Substitutions in a minibinder against bacterial S23 ribosomal protein

The target, a bacterial S23 ribosomal protein: MIQSYKDLNVWKEAMSLVTDVYKATKLFPREEIYGLTSQMRRAAVSVPSNIAEGHQRHTTPQFLQFLSIARGSLGELETQIMIAHRLDYINLNHQNQMLQQAQKVGNLMGD

The starting binder, 64 residues in three helices: GLEETRAERLDVAEIFLAAGKEANNGQMRKLAASSEKYIKQLKEAKSEEELEELKEAFEEKLGQ

Predicted structure:
């Protein structure tokens, strides 16, 4: 029960991050459709997807295994956010906002 | 106004639908199904009050 409440909060924050990634990548150049756009969206979705999968498992080791996968996807996404900024697809303020969202999700998963 | 709020809610709901379809597990499939129903409801709503009620119901469903 305690894990269920915490898992809901982290899942909701991860979905908020997904929303922001989709909105940001919608503005990327069309040549990125099968490149950075697709890669970022997949990495972002993997985060809440693995949180949800782990929540359905009923043992702590299984839950932690899926959280480890989610954390890896979150790290991948963070790198892709920085790449998007270096390519001038998003400005510095937007990068920092999205990285702060990613860090919040990461912190909630560690709790 | 009404149409601006509807458009904002639809934009978010379509993202949730796409995210649910991208992931391949039962909880994300439930998200996709709930989002699809929510989209239909948003298109038919007649007032901002109704839009708010629909949003609250959708968010409550997500907590289950």
């Amino acid at each position: 029960m305690i894990q269920s409440y915490k898992d809901l909060n982290v899942w909701k924050e991860a979905m908020s991050l997904v929303t922001d990634v989709y909105k940001a990548t919608k503005l990327f150049p069309r040549e990125e459709i099968y490149g950075l756009t697709s890669q970022m969206r997949r990495a972002a979705v993997s985060v809440p997807s693995n949180i949800a999968e782990g929540h359905q498992r009923h043992t702590t080791p299984q839950f932690l295994q899926f959280l480890s996968i989610a954390r890896g996807s979150l790290g991948e996404l963070e790198t892709q956010i920085m790449i998007a900024h270096r390519l001038d697809y998003i400005n510095l303020n937007h990068q920092n906002q999205m990285l702060q969202q990613a860090q919040k999700v990461g912190n909630l998963m560690g709790d | 106004g009404l149409e601006e709020t509807r458009a904002e809610r639809l934009d978010v709901a379509e993202i949730f639908l796409a995210a649910g379809k991208e992931a391949n597990n039962g909880q994300m499939r439930k998200l996709a199904a709930s989002s699809e129903k929510y989209i239909k409801q948003l298109k038919e709503a007649k007032s901002e009050e109704e839009l708010e009620e629909l949003k609250e119901a959708f968010e409550e469903k997500l907590g289950q």

The site was a helical surface where the target's Trp11, Met15, Tyr22, Val45 and Ala52 offered nonpolar contact among polar residues such as Lys23, Lys26, Arg42 and Ser49. The starting binder met it with Ile15, Phe16, Ala18 and Glu22 from its first helix, Asn25 from the following loop, Gln27, Met28 and Leu31 from its second helix, and Leu62 from its third. Nothing was assayed, and all structures and effects on binding were a model's predictions.

Round 1 applied Phe16Tyr + Glu22Arg + Asn25Phe to the starting design and gave a large predicted loss. The variant could not be placed reliably on the target, leaving only the old contacts as clues. Binder Phe16 had rested on target Met15, Glu22 had formed a salt bridge with target Arg42, and Asn25 had hydrogen bonded to target Ser49, including its backbone. Phenylalanine's side chain cannot make those hydrogen bonds, and arginine reverses the charge at position 22, but the effects could not be separated.

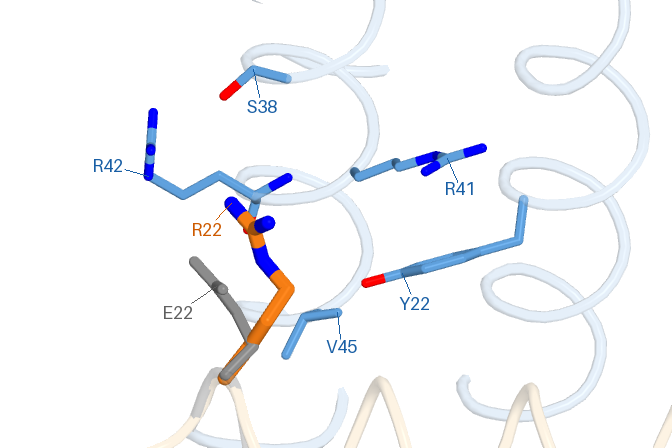
Glu22Arg overlaid on the earlier pose, with the old side chain gray, the new one orange, and target Tyr22, Ser38, Arg41, Arg42 and Val45 blue. These views use one predicted model apiece and draw its polar contacts as dashes; the discussion ignores those that don't recur across predictions.

Round 2, Ala19Gly + Glu22Asn + Gln27Arg, also brought a large predicted loss, with no dependable placement. Binder Ala19 had sat just within reach of target Met15, Val18, Tyr22 and Val45, and glycine may have loosened the first helix there. Asparagine removed the charge that had paired with target Arg42, while arginine added a long, charged chain where Gln27 had met target Ala52 and Gln56.

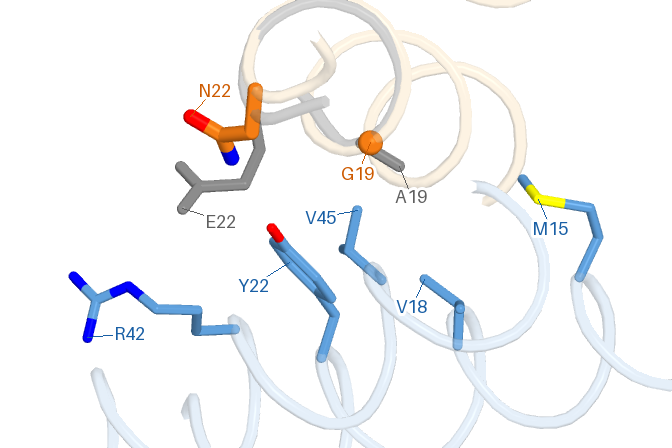
Glu22Asn + Ala19Gly overlaid on the earlier pose, with target Met15, Val18, Tyr22, Arg42 and Val45.

In round 3, Asp11Glu + Gln27Met + Leu62Met produced a predicted gain and became the running best. Binder Asp11, in the first helix, had only grazed target Lys23 and Lys26. Glutamate, one methylene longer, lay against Lys23 and formed a salt bridge with Lys26. Binder Met27 kept the contact with target Ala52 and exchanged Gln56 for Trp11. Meanwhile Met62 left target Trp11 for a faint touch on Leu8, and binder Ile15 lost target Lys23. The new salt bridge plausibly helped outweigh these costs, though it was not tested alone.

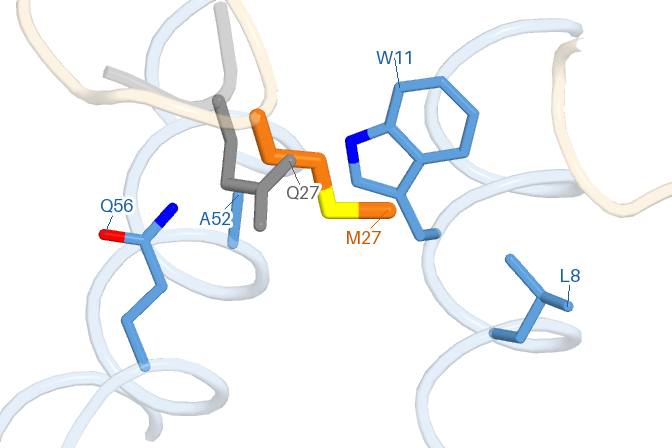
Gln27Met with target Leu8, Trp11, Ala52 and Gln56.

Round 4 tried Phe16Gln + Asn25Ser, for a predicted loss. Binder Gln16 hardly reached target Met15, which the phenyl ring had covered. Ser25 only skimmed target Ser49 and Glu53, without asparagine's hydrogen bonds. Serine is polar too, but it was probably too short to span the gap from the loop.

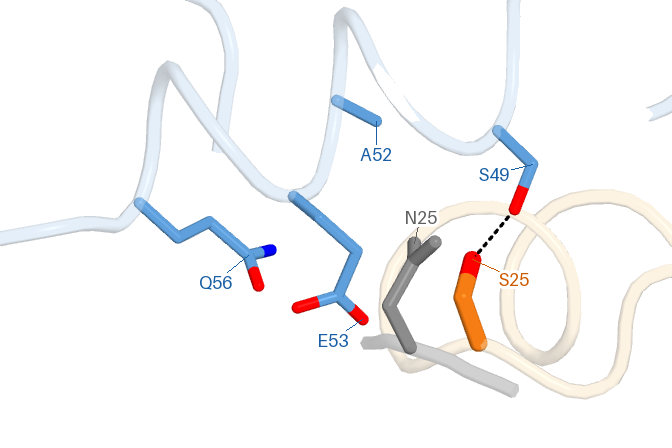
Asn25Ser with target Ser49, Ala52, Glu53 and Gln56.

Ile15Thr + Ala19Ile + Gln64Met, in round 5, led to a large predicted loss and left the binder's position uncertain. Binder Ile15 had lain across target Thr19 and Tyr22, and threonine offered them less nonpolar surface. Ala19 already sat against target Val45 in the running best, so a branched isoleucine may have wedged the helices apart. The binder's terminal Gln64 had held no steady contact to lose.

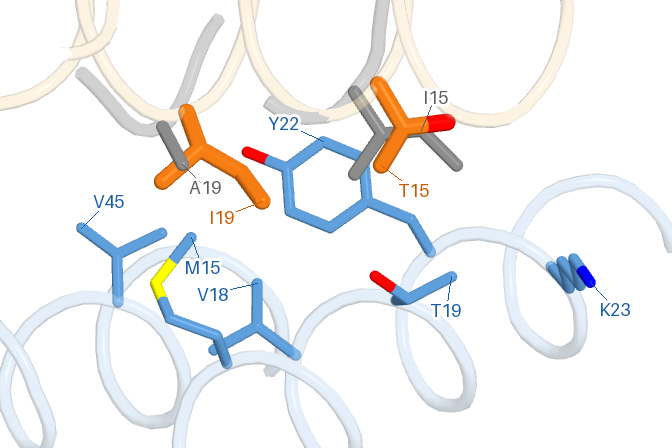
Ala19Ile + Ile15Thr with target Met15, Val18, Thr19, Tyr22, Lys23 and Val45.

Round 6 made Glu11Tyr + Gly63Glu, and the result was a predicted loss. Binder Tyr11 leaned on target Lys26 but gave up the salt bridge and the contact with Lys23. In the binder's tail, Glu63 gained contact with target Leu8 and a salt bridge to Lys12, both of which glycine had merely brushed. Binder Asn25 also picked up target Glu53. The acid at position 11 may have been worth more than these additions.

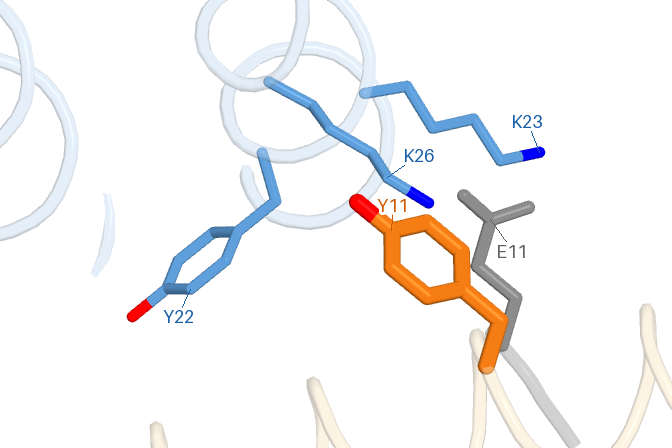
Glu11Tyr with target Tyr22, Lys23 and Lys26.

With Val12Leu + Ala19Leu, round 7 returned a large predicted loss, and no trustworthy complex emerged. Binder Val12 had been peripheral, just reaching target Thr19 and Lys23, whereas Ala19 directly faced target Val45. Crowding at position 19 seemed the likelier cause, as leucine needs far more room than a methyl group.

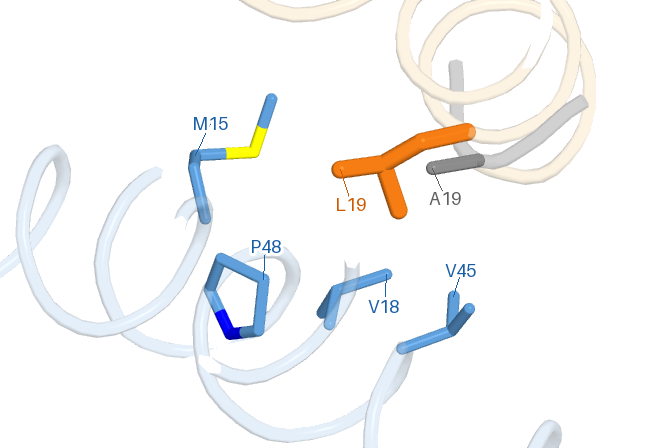
Ala19Leu with target Met15, Val18, Val45 and Pro48.

Round 8 combined Ile15Thr + Met27Leu + Gln64Met and suffered a large predicted loss, again without a settled placement. It shared two substitutions with round 5 but left binder Ala19 alone, which added suspicion to the thinning of Ile15's contact with target Thr19 and Tyr22. A branched leucine might also have fitted target Trp11 and Ala52 less well than methionine, and a cost from binder Met64 could not be excluded.

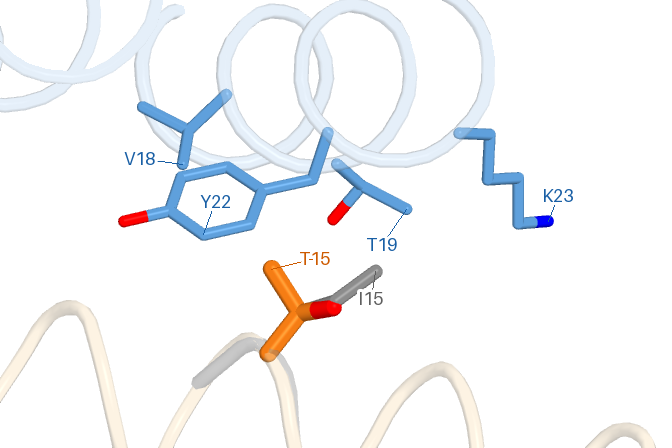
Ile15Thr overlaid on the earlier pose, with target Val18, Thr19, Tyr22 and Lys23.

Round 9, Met27Gln + Gln64Leu, gave a large predicted gain and became the running best. Where binder Gln64 had had no steady partner, leucine settled against target Trp11 and Met15, an aromatic ring and a thioether well suited to an aliphatic side chain. Position 27, back to its starting glutamine, still contacted target Trp11 and Ala52. Binder Met62 gained a backbone hydrogen bond to target Trp11 and Ile15 regained target Lys23, while Glu11 drew away from that lysine and Leu31 from the tryptophan. Anchoring of the tail by Leu64 was the most plausible explanation, although the two substitutions were not separated.

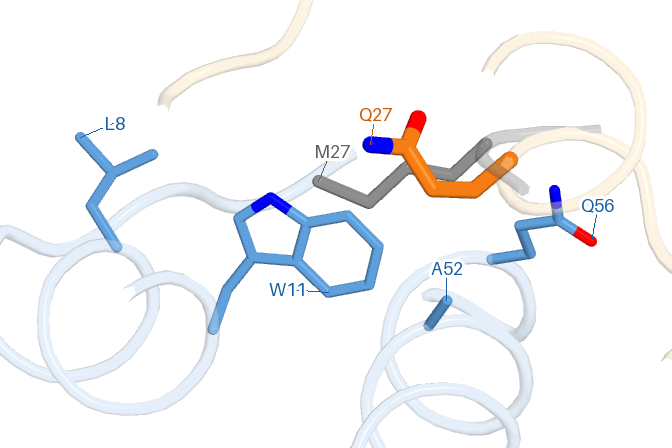
Met27Gln with target Leu8, Trp11, Ala52 and Gln56.

In round 10, Phe16Tyr + Gly26Pro + Glu59Lys came out as a predicted loss. Binder Tyr16 kept the contact with target Met15, Pro26 pressed on target Gln56 where glycine had only grazed it, and position 59 had no steady contact in either form. The backbone hydrogen bond between binder Met62 and target Trp11 disappeared. Proline at the start of the second helix, or the charge reversal in the third, may have shifted the tail indirectly.

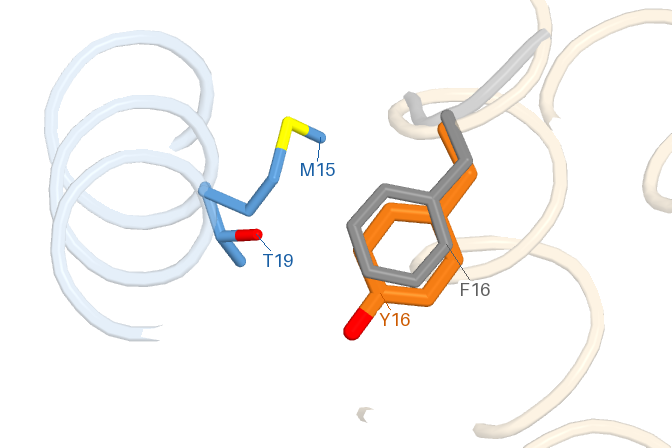
Phe16Tyr with target Met15 and Thr19.

Round 11 introduced Met62Gly + Gly63Glu, at a large predicted loss. The backbone hydrogen bond to target Trp11 was gone, and both new residues made only glancing contact with target Lys6. Binder Gln27 moved from target Trp11 and Ala52 to Tyr5 and Gln56, Leu31 regained target Trp11, and distant Glu11 lost its salt bridge to target Lys26. Such widespread changes suggested that the whole binder had shifted, perhaps because glycine frayed the end of the third helix.

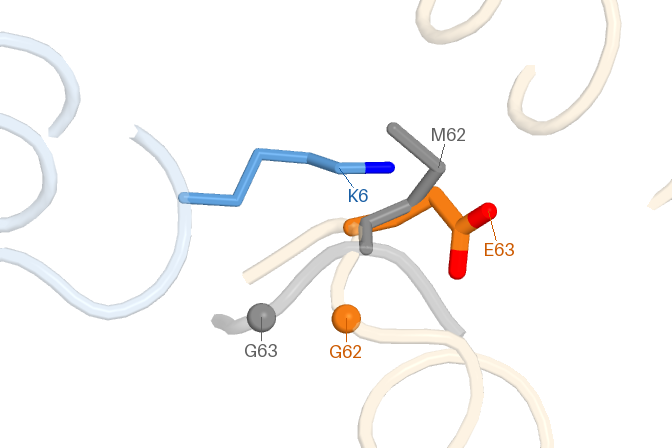
Gly63Glu + Met62Gly near target Lys6, with the old binder overlaid on the new pose.

Phe16Tyr + Gly63Asp, in round 12, yielded a predicted gain and was carried forward as the running best. Binder Tyr16 retained target Met15 and extended to Thr19. Gly63 had lightly touched target Trp11 and Lys12, whereas Asp63 rested on Leu8 and made a backbone hydrogen bond to Trp11. No salt bridge appeared, so any benefit from aspartate more likely came from seating the tail than from its charge. Tyr16 had also been present in two predicted losses, always with other substitutions, and its own contribution remained unclear.

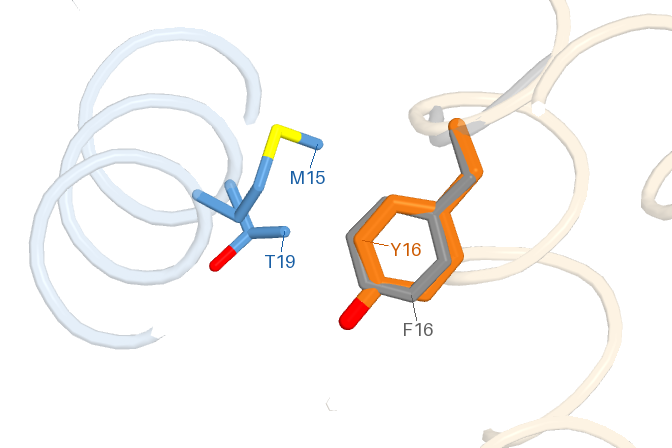
Phe16Tyr beside target Met15 and Thr19.

Round 13 tested Ala18Ile + Met62Phe, and a large predicted loss followed. Binder Ile18 contacted target Tyr22 just as alanine had, finding no new partner for its bulk. Phe62 lay against target Trp11 in place of the backbone hydrogen bond, and Leu31 returned to that ring, but binder Leu64 lost both target Trp11 and Met15. The phenyl ring may have displaced the terminal leucine from a more valuable position.

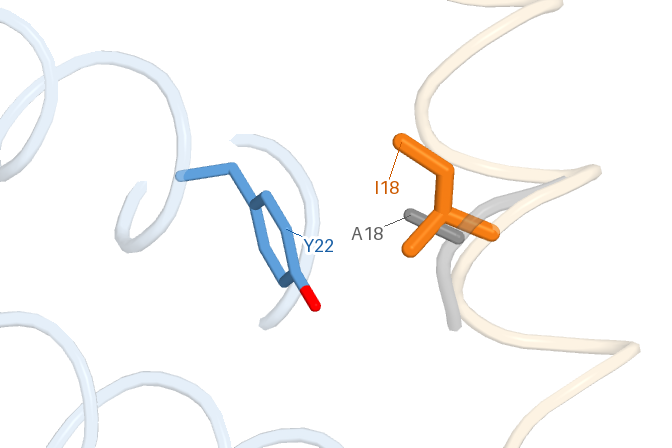
Ala18Ile with target Tyr22.

For Glu22Met + Leu64Val, in round 14, the predicted loss was also large. In the running best, binder Glu22 contacted target Val45 without its original salt bridge, and methionine kept Val45 while adding contact with Arg42. The shorter Val64, however, left target Trp11 and Met15 and scarcely reached Leu8. Binder Met62 traded its hydrogen bond to target Trp11 for simple packing, Leu31 joined it there, and Asp63 paired with target Lys12. As in round 13, new contacts apparently did not make up for those of Leu64.

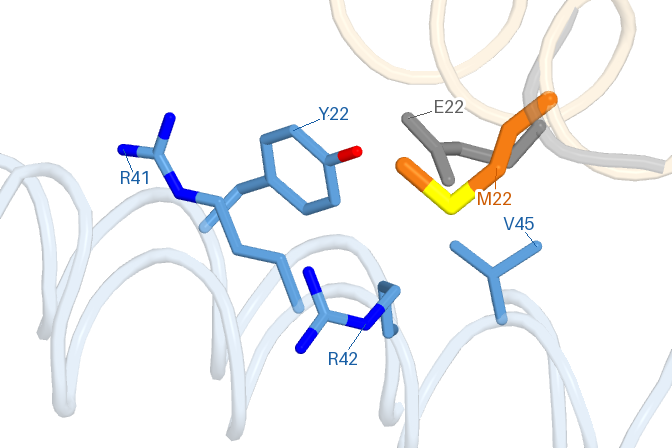
Glu22Met with target Tyr22, Arg41, Arg42 and Val45.

Round 15, Gly26Ser + Met28Tyr + Leu64Ala, ended in a large predicted loss with no reliable bound arrangement. Binder Met28 had fitted against target Trp11 and Ser49, where a rigid ring may not fit as a flexible chain does. Alanine also removed most of the side chain with which Leu64 had covered target Trp11 and Met15. Binder Gly26 had been marginal, near target Gln56.

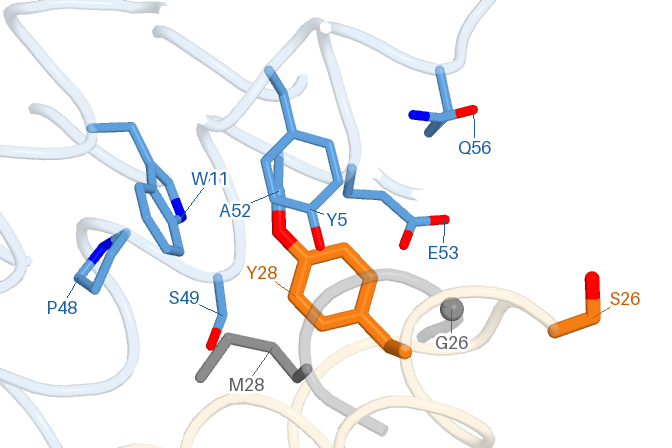
Met28Tyr + Gly26Ser with target residues including Trp11, Ser49, Ala52 and Gln56.

In round 16, Val12Glu + Ala19Tyr caused a large predicted loss, and the binder could not be positioned with confidence. Glutamate added a charge at the rim, near target Thr19 and Lys23, while tyrosine put a ring where a methyl group had met target Val45. Together with the isoleucine and leucine variants, this suggested little spare room at binder position 19.

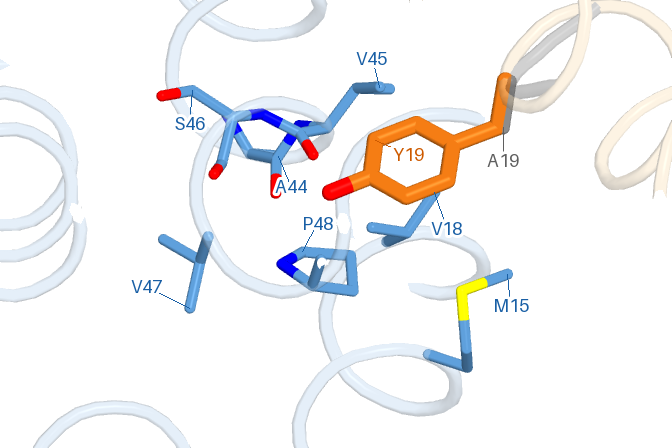
Ala19Tyr overlaid on the earlier pose, with target residues including Met15, Val18, Val45 and Pro48.

Round 17 paired Asn25Asp + Met28Trp, for another large predicted loss and an unresolved placement. Aspartate has asparagine's shape but lacks its hydrogen bond donor, which may have broken the link to target Ser49, and it brought a negative charge near target Glu53. Tryptophan at binder position 28, like tyrosine earlier, was probably too bulky for the space beside target Trp11 and Ser49.

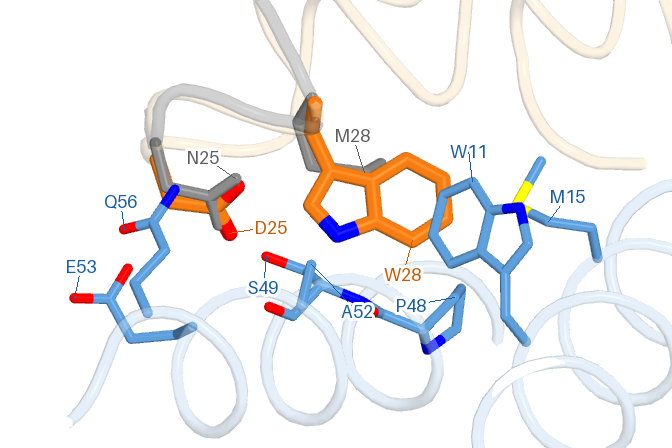
Met28Trp + Asn25Asp overlaid on the earlier pose, with target residues including Trp11, Met15, Ser49 and Glu53.

Round 18 made Glu22Arg + Gln27Lys + Asp63Ser, which left predicted binding about unchanged, and the running best stood. Binder Arg22 kept target Val45, reached Arg41 and hydrogen bonded to target Tyr22. Lys27 contacted target Trp11 and Ala52 as glutamine had, presumably through its methylenes. Ser63 lost target Leu8 but preserved the backbone hydrogen bond to Trp11. Arginine's being tolerated here pointed toward Asn25Phe as the trouble in round 1, although the backgrounds differed.

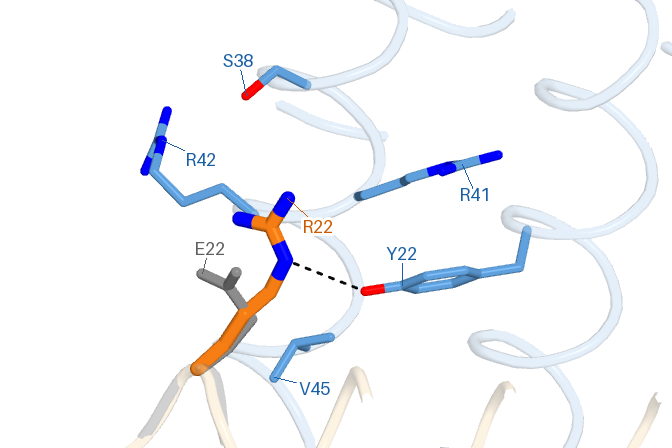
Glu22Arg with target Tyr22, Ser38, Arg41, Arg42 and Val45.

The best design overall came from round 12. It carried Asp11Glu + Phe16Tyr + Leu62Met + Gly63Asp + Gln64Leu and showed a large predicted gain over the start, with a confidently modelled interface.

Its sequence: GLEETRAERLEVAEIYLAAGKEANNGQMRKLAASSEKYIKQLKEAKSEEELEELKEAFEEKMDL

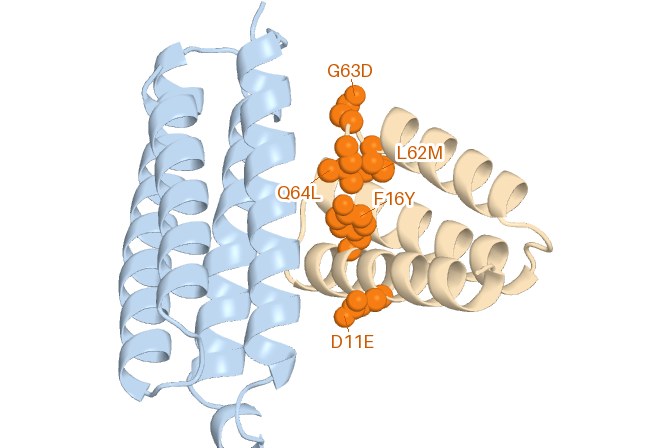
The whole final complex, with the target pale blue, the binder pale orange, and side chains that differ from the start as orange spheres.

Because substitutions always came in groups, preferences at single positions remained inferences. Along the binder's first helix, the predictions favored glutamate at 11 to reach target Lys26, isoleucine at 15 against target Thr19 and Tyr22, an aromatic ring at 16 on target Met15, and alanines at 18 and 19 facing target Tyr22 and Val45. In the middle of the binder, they favored asparagine at 25 for hydrogen bonds to target Ser49 and a flexible methionine at 28 beside target Trp11, with the unvaried Leu31 on target Met15. Positions 22 and 27 seemed more forgiving, accepting long side chains of differing charge that kept contact with target Val45 and Ala52, respectively.

At the binder's tail, the predictions favored leucine at 64 on target Trp11 and Met15, supported by backbone hydrogen bonds to that tryptophan from Met62 and from aspartate or serine at 63. They went against designs with glycine or a bulky residue at 19, threonine at 15, an aromatic ring at 11 or 28, or a replacement for Asn25, and against those that shortened Leu64 or put glycine or phenylalanine at 62.